# A nanobody interface on an MtrR family transcriptional regulator

## The target surface

The surface covered by the binder was a set of helical segments and an adjoining loop on an HTH-type transcriptional regulator of the MtrR family, from Desulfobacteraceae. It offered leucine, isoleucine and alanine side chains for packing, interspersed with acidic and basic residues. The binder was a nanobody (VHH) that reached this surface with all three complementarity-determining regions (CDRs) and a framework arginine.

Target sequence: MSKKNDILRSAITLFADRGFQDASMTEVARMGGVSGATVFYHFKSKETLFLTALETVKDGIIEEFDAYLDQHEFASGIDLVEGIISFYLYLAGSMEEWFLLLHSHYPYKLALVNKECRSHLEKIYNSLVDIFERAVALGRKDGSILADDTRKTALVIFSMVDGVVRFKIYNLYDTGALYMDLINSCRKILKYKT

Starting nanobody: QVQLVESGGGPVEAGGSLRLSCAASGRSLKLYAFAWFRQAPGKEREFLSVLFGATGLTSIADSVKGRFTMSRDPAKITVYLQMNGLKPEDTAVYYCAADRRFNDDDTGDERAYDDWGQGTQVTVSS

Predicted structure:
Amino acid sequence: MSKKNDILRSAITLFADRGFQDASMTEVARMGGVSGATVFYHFKSKETLFLTALETVKDGIIEEFDAYLDQHEFASGIDLVEGIISFYLYLAGSMEEWFLLLHSHYPYKLALVNKECRSHLEKIYNSLVDIFERAVALGRKDGSILADDTRKTALVIFSMVDGVVRFKIYNLYDTGALYMDLINSCRKILKYKT
Amino acid sequence: QVQLVESGGGPVEAGGSLRLSCAASGRSLKLYAFAWFRQAPGKEREFLSVLFGATGLTSIADSVKGRFTMSRDPAKITVYLQMNGLKPEDTAVYYCAADRRFNDDDTGDERAYDDWGQGTQVTVSS
């Protein structure tokens, strides 16, 4: 494993646990078993390290979805969307640090004044929404999904699912009890022609 | 980005058969639709068939229905076009394409596909 990857893994854990403000590059170095100089060599700032950690999480999520899709077949596009919803919820539970990082306050605050951060966030969320959008598009093409607008439908579905993820990672509600209601609501949206 | 490489073209006698292959590589291939098109000299590209990666469902153009069949190797997303009862009018360059965009274009519309192979020549002699 590269030193850069070790630093990123430590950074993800630290940022998820403490947030951006309370995490230090010195502590990231200690957790990663490298010098502070090594961290600075790879990442010129805590901001750059944080944004790279976010992109690493995005890549990890995409890799997990690739593996999931390789291992499963679906009868139709609507069943594919349901599978994607189920897997996203599962992944949020099994990789909580990733979703704590994605839902952290700092990158959204920074994006208000930093165009590079804004671009990173848009790229990350576009990559995640793309998974849902491609599944909706396939379902429209095979006739199992009747929704009029692929992109808007995918964004609504993603927003609902990601809202449930927020409840799950912060233990606000019994999200297991919500699963079937979420799936049924999403299927109604997918079958509804506006 | 999906890379697509066609093979299996060549000369064939009328009434004969060929199987074209398209090897796909890239990430999230199960989320793509794959299509076969052809282009005869002096004509526009013609849609032949589509296969949906996640489901394996296929659709075939009426002009070749009953003669052409699309299929795949699900383990590595190699798609095939089996062509039977070939006619001289089937002479064309055959292209494999992948739909990577999330637009509402019809699957028979070449604008729905951004990733294209270089094509393989099929020549049917009478």
């Amino acid at each position: 494993m590269s030193k850069k990857n070790d630093i990123l893994r430590s950074a993800i854990t630290l940022f998820a646990d403490r947030g951006f403000q309370d995490a230090s590059m010195t502590e990231v170095a200690r957790m990663g078993g490298v010098s502070g100089a090594t961290v600075f060599y790879h990442f010129k700032s805590k901001e750059t390290l944080f944004l790279t950690a976010l992109e690493t999480v995005k890549d990890g999520i995409i890799e997990e979805f690739d593996a999931y899709l390789d291992q499963h077949e679906f009868a139709s596009g609507i069943d594919l969307v349901e599978g994607i919803i189920s897997f996203y919820l599962y992944l949020a539970g099994s990789m909580e640090e990733w979703f704590l990082l994605l839902h952290s306050h700092y990158p959204y605050k920074l994006a208000l004044v930093n165009k590079e951060c804004r671009s990173h966030l848009e790229k990350i969320y576009n990559s995640l929404v793309d998974i849902f959008e491609r599944a909706v598009a396939l379902g429209r093409k095979d006739g199992s999904i009747l929704a009029d607008d692929t992109r808007k439908t995918a964004l609504v579905i993603f927003s609902m699912v990601d809202g449930v993820v927020r409840f799950k990672i912060y233990n606000l509600y019994d999200t297991g009890a919500l699963y079937m209601d979420l799936i049924n609501s999403c299927r109604k949206i997918l079958k509804y022609k506006t | 980005q999906v890379q697509l490489v066609e093979s299996g073209g060549g000369p064939v006698e009328a009434g004969g058969s060929l199987r074209l292959s398209c090897a796909a590589s890239g990430r999230s291939l199960k989320l793509y639709a794959f299509a076969w098109f052809r282009q005869a000299p002096g004509k526009e590209r013609e849609f032949l068939s589509v296969l949906f990666g996640a489901t394996g469902l296929t659709s075939i153009a009426d002009s070749v229905k009953g003669r052409f069949t699309m299929s795949r190797d699900p383990a590595k997303i190699t798609v095939y076009l089996q062509m039977n009862g070939l006619k001289p009018e089937d002479t064309a360059v055959y292209y494999c394409a992948a739909d990577r965009r999330f637009n509402d274009d019809d699957t028979g519309d070449e604008r729905a596909y951004d990733d294209w192979g270089q094509g393989t020549q099929v020549t049917v002699s009478s």

Every structure and binding outcome described here was predicted by computation, and none was measured. Residues are numbered sequentially along each chain, not by an antibody scheme. At each step, a script introduced mutations into the baseline, meaning the best nanobody design up to that point.

## CDR3 and CDR1

Step 1 combined D99N and A112S in CDR3. Asp99 had formed a salt bridge with target Lys141, whereas Ala112 had made no lasting contact. The pair was predicted to diminish binding greatly and was discarded. The variant could not be placed reliably on the target, so its contacts were unknown. Asp99 was the only salt-bridge partner of target Lys141 in this baseline, which may have made its charge important, but the two mutations could not be separated.

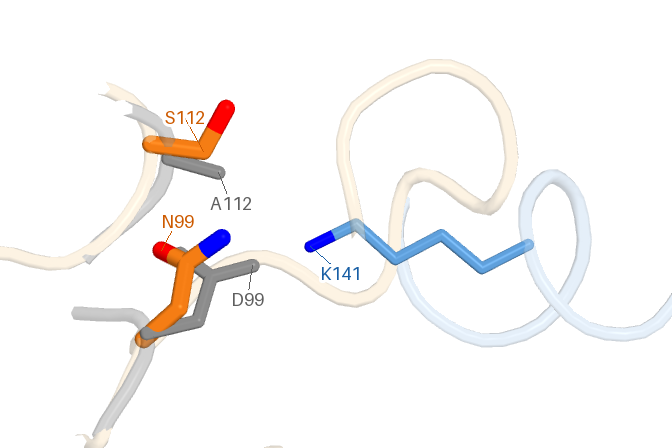
The D99N, A112S variant laid onto the earlier pose near target Lys141, with old side chains gray, new ones orange and target residues blue. Each close-up shows one of several predicted models, with close polar atoms joined by dashes; the description keeps to bonds found in a majority of the models.

Step 2 introduced S28G in CDR1 and N103V in CDR3. Ser28 had hydrogen-bonded to target Asp66 through both backbone and side chain, and Asn103 had no regular partner. Predicted binding was stronger, and both mutations entered the baseline. Gly28 kept the backbone hydrogen bond, while Val103 made no consistent contact. Glycine permits backbone angles that other residues resist and might have relaxed CDR1, but the contacts did not explain the gain.

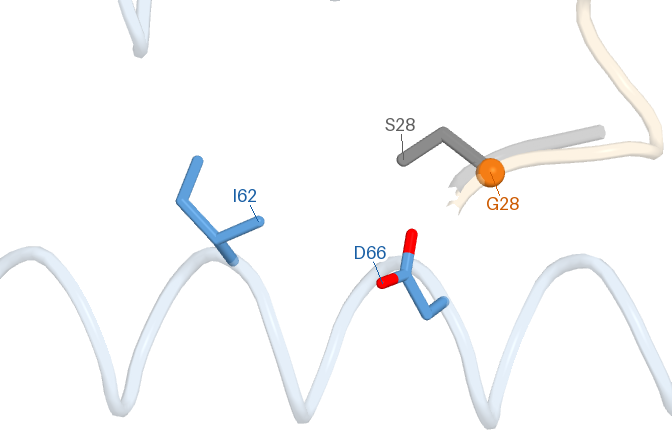
S28G, shown with target Ile62 and Asp66.

## CDR2 and CDR3 around target Lys141

In step 3, F52Y in CDR2 accompanied V103S. Phe52 had rested against target Leu138 and Lys141, while Val103 had not engaged the target. The modelled interface improved, and this variant became the baseline. Tyr52 stayed against target Leu138, Ser103 gained a backbone hydrogen bond to target Lys141, and binder Thr107 stopped packing against that lysine. Because the new bond used the backbone, any benefit from serine probably came through the shape of the loop, although tyrosine could also have contributed.

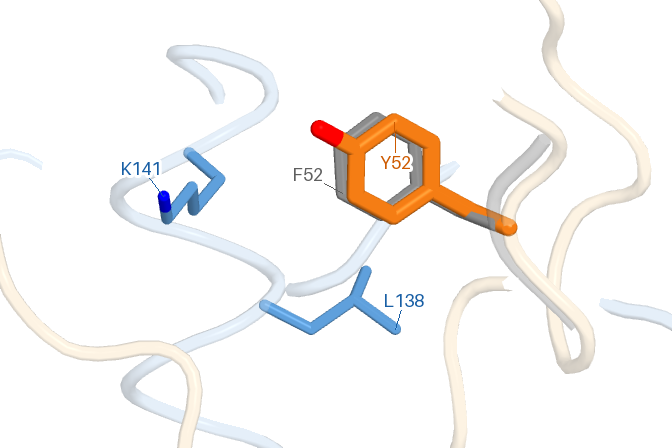
F52Y beside target Leu138 and Lys141.

Step 4 paired L57F in CDR2 with T107D in CDR3. Leu57 had only grazed target Ala75 and Asp142, and Thr107 had lain at the edge of contact with target Lys141. The calculation favored the pair, which was carried forward. Asp107 formed a salt bridge with target Lys141, whereas Phe57 found no stable partner. Placing a carboxylate beside the lysine's positive charge was the most evident explanation, though this step did not isolate it.

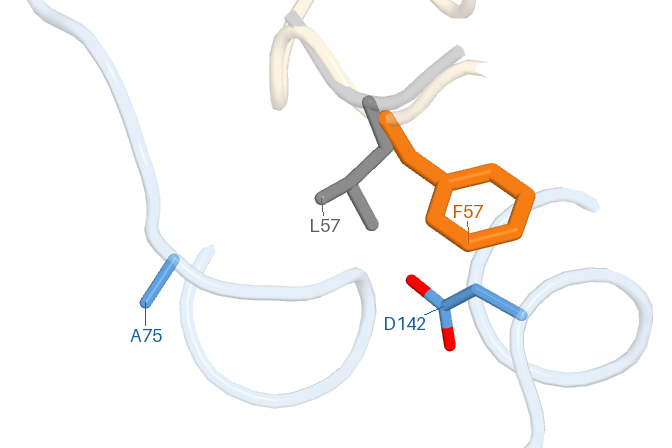
L57F with target Ala75 and Asp142.

Step 5 made the single mutation D107V, replacing the aspartate that paired with target Lys141. By the model, the variant was far less likely to bind, and Asp107 was retained. Val107 made no persistent contact, and binder Phe102 lost its packing against target Leu138. Valine cannot form a salt bridge, and the change at Phe102 suggested that, in this version of CDR3, the charge pair also helped to position the loop.

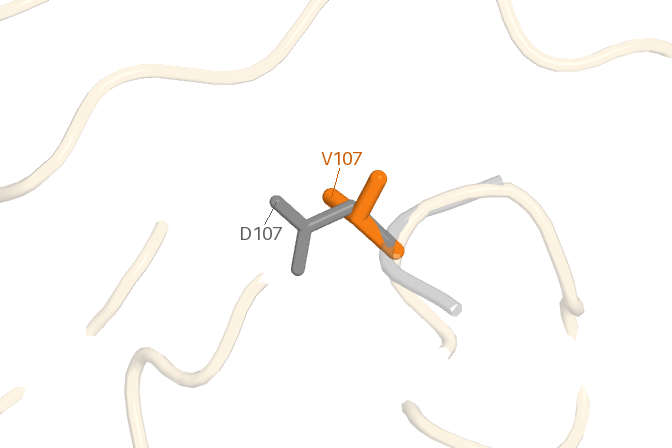
D107V, with the earlier binder laid onto the new pose and no target residue near enough to draw.

## CDR1 and CDR3 along the helices

Step 6 brought together L31S in CDR1 and S103G. Leu31 had nestled among target Leu69, Leu80, Ile131 and Arg134, with a backbone hydrogen bond to the arginine. Ser103 had made its backbone bond to target Lys141. Predicted binding was weaker, so the baseline stood.

Ser31 hydrogen-bonded to target Asp66 instead, and Gly103 merely brushed target Ala137 and Lys141. Binder Arg27 gained a salt bridge with target Glu63, and the backbones of binder Gly28 and Leu29 bonded to target Asp70. However, the binder lost hydrogen bonds from Lys30 to target Leu69 and from Asp105 to target Lys141, as well as the packing of Phe102 against target Ala137. The added polar contacts apparently did not make up for lost hydrophobic burial, a more flexible CDR3, or both.

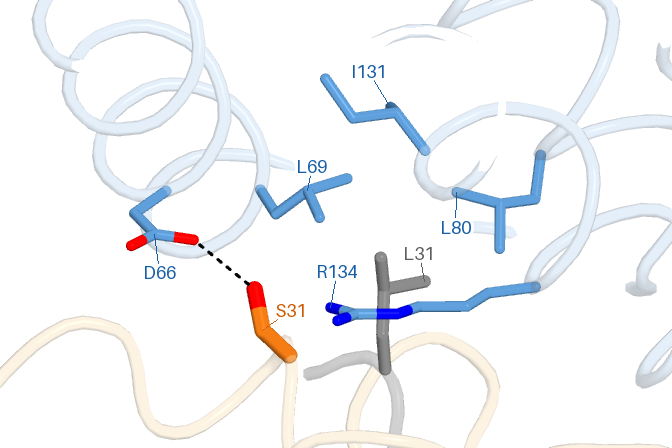
L31S among target Asp66, Leu69, Leu80, Ile131 and Arg134.

Step 7 tested Y32Q in CDR1 with D104E in CDR3. Tyr32 had made only glancing contact with target Arg134, while Asp104 had formed a salt bridge with target Arg140. This combination was strongly disfavored by the calculation and was dropped. No dependable binding geometry emerged. Glutamate keeps the charge but extends it by a methylene, and tyrosine may have supported the neighboring loops, so either mutation could have been responsible.

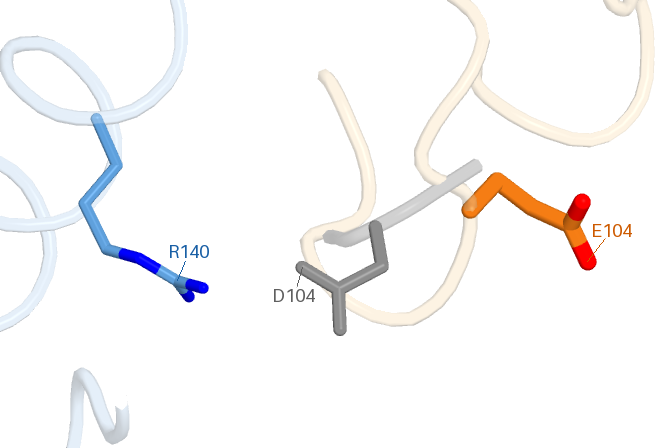
D104E near target Arg140, with the variant laid onto the earlier pose.

Step 8 consisted of R100N alone. In CDR3, Arg100 had formed a salt bridge with target Asp130. It had also lain against target Arg134, despite their like charges, and made a backbone hydrogen bond to it. The mutation was predicted to diminish binding and was not kept. Asn100 preserved only the backbone bond. Elsewhere, binder Lys30 gained a salt bridge with target Glu73, binder Asp104 a hydrogen bond with target Thr150, and binder Asp107 packing against target Lys141. The reach and charge of arginine seemed to be worth more than these gains and the relief of repulsion.

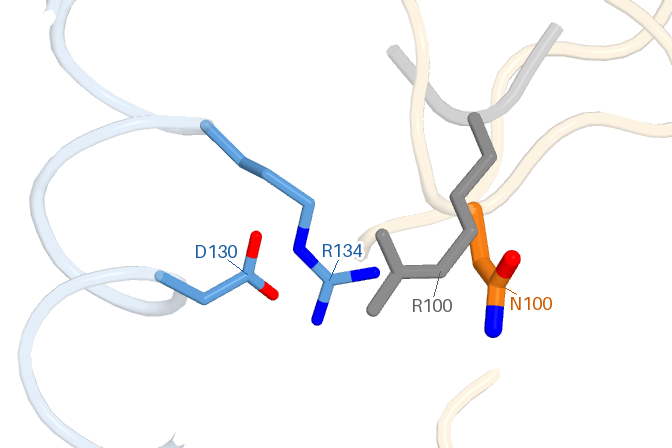
R100N with target Asp130 and Arg134.

In step 9, K30I in CDR1 was combined with S103W. Lys30 had hydrogen-bonded to the target backbone at Leu69 and His72 while leaning on Leu69, and the Ser103 backbone had bonded to target Lys141. Predicted binding was much weaker, leaving the baseline unchanged. The variant's position on the target was too uncertain for contacts to be assigned. Isoleucine lacks the amino group with which lysine bonds to backbone carbonyls, and tryptophan might have crowded CDR3, but their shares of the loss were unknown.

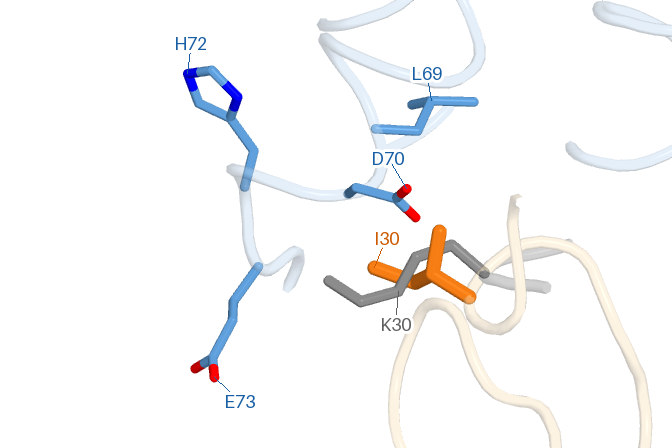
K30I alongside target Leu69, Asp70, His72 and Glu73.

## The hydrophobic contacts of CDR2 and CDR1

Step 10 applied Y52M to the tyrosine that now lay against both Leu138 and Lys141 of the target. The modelled interface deteriorated, and Tyr52 remained. Met52 touched the same residues, and binder Asp107 added packing against target Lys141, so the contacts alone did not account for the result. A rigid aromatic ring may have covered this surface better than a flexible methionine chain.

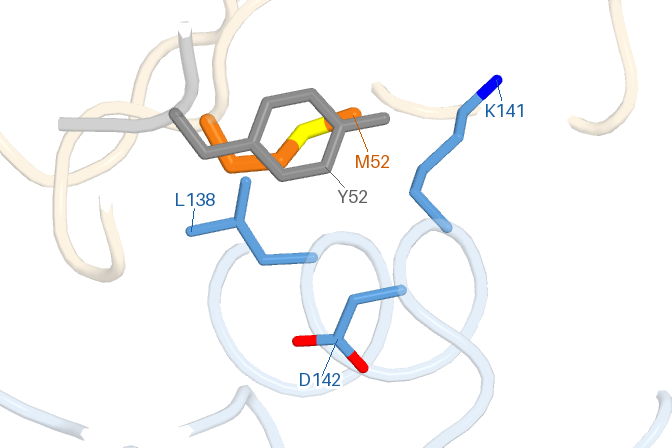
Y52M near target Leu138, Lys141 and Asp142.

Step 11 exchanged one isomer for another with L31I. Leu31 had occupied the patch formed by target Leu69, Leu80, Ile131 and Arg134, with its backbone bonded to the arginine. The model made this variant far less likely to bind, and it was set aside. No trustworthy arrangement of the complex was obtained. Isoleucine is as large and about as hydrophobic as leucine but branches closer to the backbone, which suggested that this position depended on shape as well as nonpolar character.

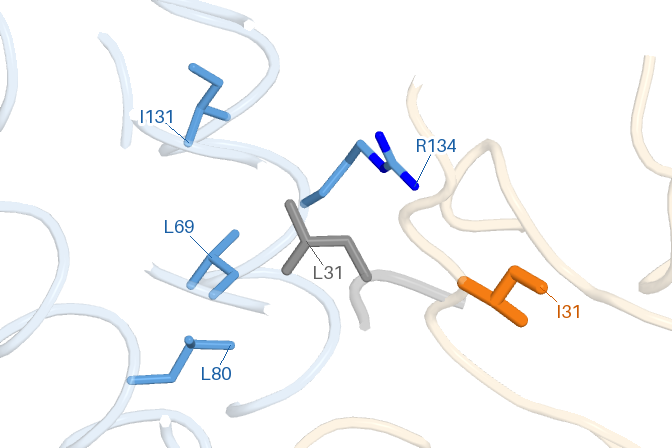
L31I laid onto the earlier pose, with target Leu69, Leu80, Ile131 and Arg134.

## CDR3 and its neighboring loops

Step 12 returned to the base of CDR3 with D99L. Asp99 by then had no regular contact with the target, whose Lys141 was paired with binder Asp107. The mutation was predicted to boost binding and joined the baseline. Leu99 made no lasting contact either, but binder Phe57 now packed against target Lys141. The effect was probably indirect, perhaps through better packing among the binder's loops. Unlike in step 1, removing this charge sacrificed no salt bridge with the target.

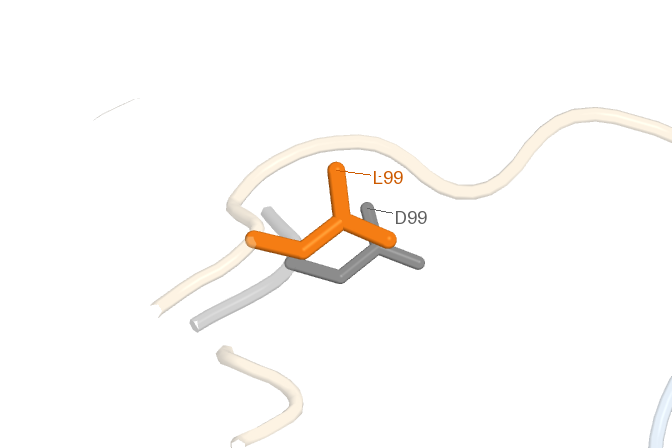
D99L, with no target residue close enough to draw.

Step 13 combined S103V and D107V. Both old residues had engaged target Lys141, Ser103 through a backbone hydrogen bond and Asp107 through a salt bridge. Predicted binding was about the same, and the baseline was kept.

Val103 settled against target Glu133, Arg134, Ala137 and Thr150, binder Phe102 gained packing against target Arg134, and Val107 only skimmed target Lys141. Binder Asp104 lost its salt bridge with target Arg140, and binder Asp105 its backbone bond to target Lys141, but binder Arg101 no longer lay near the like charge of target Arg151. CDR3 appeared to have traded polar contacts for nonpolar ones and less repulsion. That trade, or the presence of Leu99, might explain why D107V was tolerated here and not in step 5.

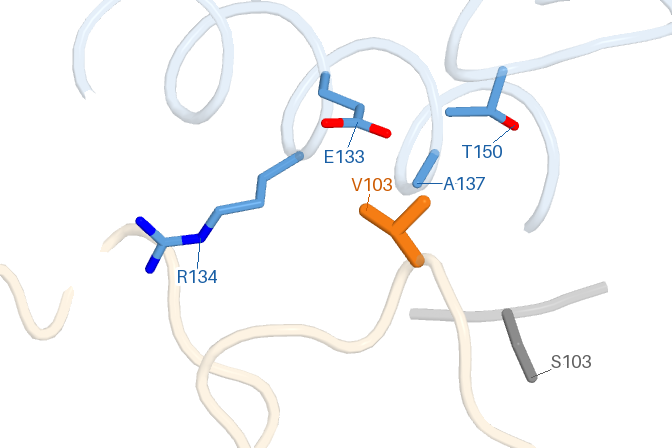
S103V with target Glu133, Arg134, Ala137 and Thr150.

Step 14 made S103V by itself, again replacing the serine whose backbone bonded to target Lys141. The calculation disfavored it, so Ser103 stayed. Val103 kept that bond without gaining the packing seen in step 13, and binder Asp105 lost its own backbone bond to the lysine. With Asp107 still present, the loop may have been held in an arrangement that suited serine better than a branched side chain.

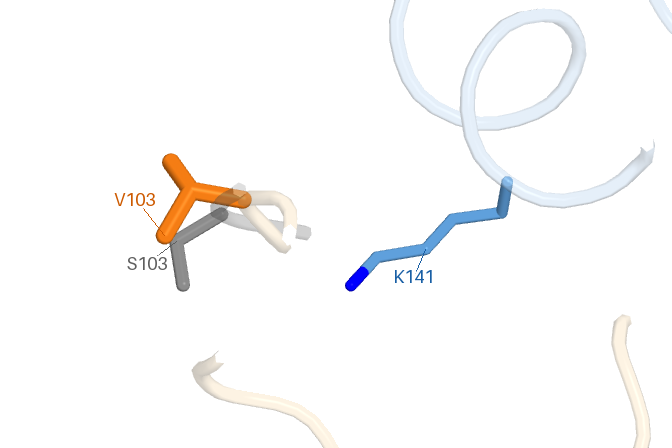
S103V beside target Lys141.

Step 15 paired K30L in CDR1 with F57H in CDR2. Lys30 had bonded to the target backbone at Leu69 and His72 and lain along target Leu69 and Asp70. Phe57 had rested on target Lys141 and Asp142. The modelled interface deteriorated sharply, and neither mutation was adopted.

Leu30 preserved the packing but not the hydrogen bonds, and His57 touched only target Asp142. Binder Leu31 also lost contact with target Ile131, binder Thr55 with target Phe74, and framework Arg72 with its salt-bridge partner, target Glu73. As in step 9, the result was consistent with the lysine's amino group securing this side of the interface, although Lys30 was never mutated alone.

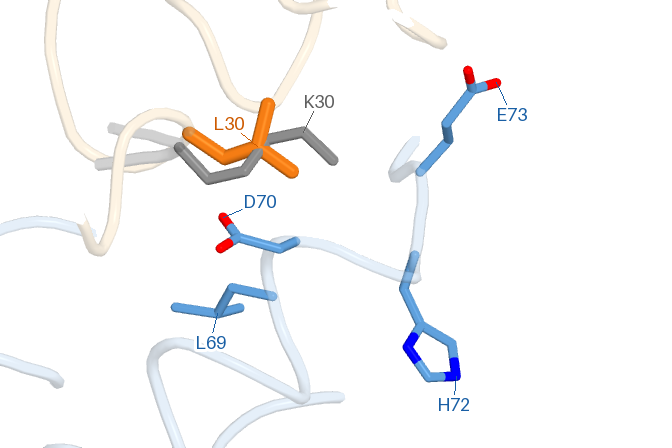
K30L alongside target Leu69, Asp70, His72 and Glu73.

## The interface as a whole

The best design was the baseline established in step 12. It differed from the start by S28G, F52Y, L57F, D99L, N103S and T107D, and its predicted binding was far stronger, with a confidently modelled interface.

Final nanobody: QVQLVESGGGPVEAGGSLRLSCAASGRGLKLYAFAWFRQAPGKEREFLSVLYGATGFTSIADSVKGRFTMSRDPAKITVYLQMNGLKPEDTAVYYCAALRRFSDDDDGDERAYDDWGQGTQVTVSS

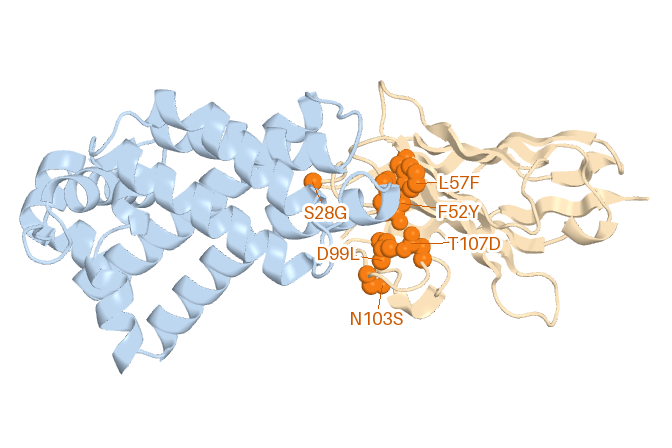
The whole final complex, with the target pale blue, the binder pale orange and side chains that differ from the start as orange spheres.

In CDR1, the predictions favored leucine at position 31, fitted against target Leu69, Ile131 and Arg134, and probably lysine at position 30, bonded to the target backbone. In CDR2, they favored an aromatic ring at position 52 against target Leu138 and Lys141. Binder Phe57 extended that packing, while binder Ala54, Thr55 and Arg72, none of which was varied, met the target loop.

In CDR3, the calculation favored complementary charges, with Arg100 facing target Asp130 and Asp107 facing target Lys141. Binder Arg101 paired with target Asp130 and Glu133, and binder Asp104 with target Arg140, though neither was tested alone. Serine suited position 103, where the loop backbone bonded to target Lys141. Leucine was preferred to aspartate at position 99 once that lysine had another partner.

The predictions argued against altering the branching of binder Leu31, replacing the ring at position 52 with a flexible chain, or exchanging Arg100 for a short neutral residue. They also disfavored removing the charge at position 107 without compensating packing and, less certainly, placing a nonpolar residue at position 30.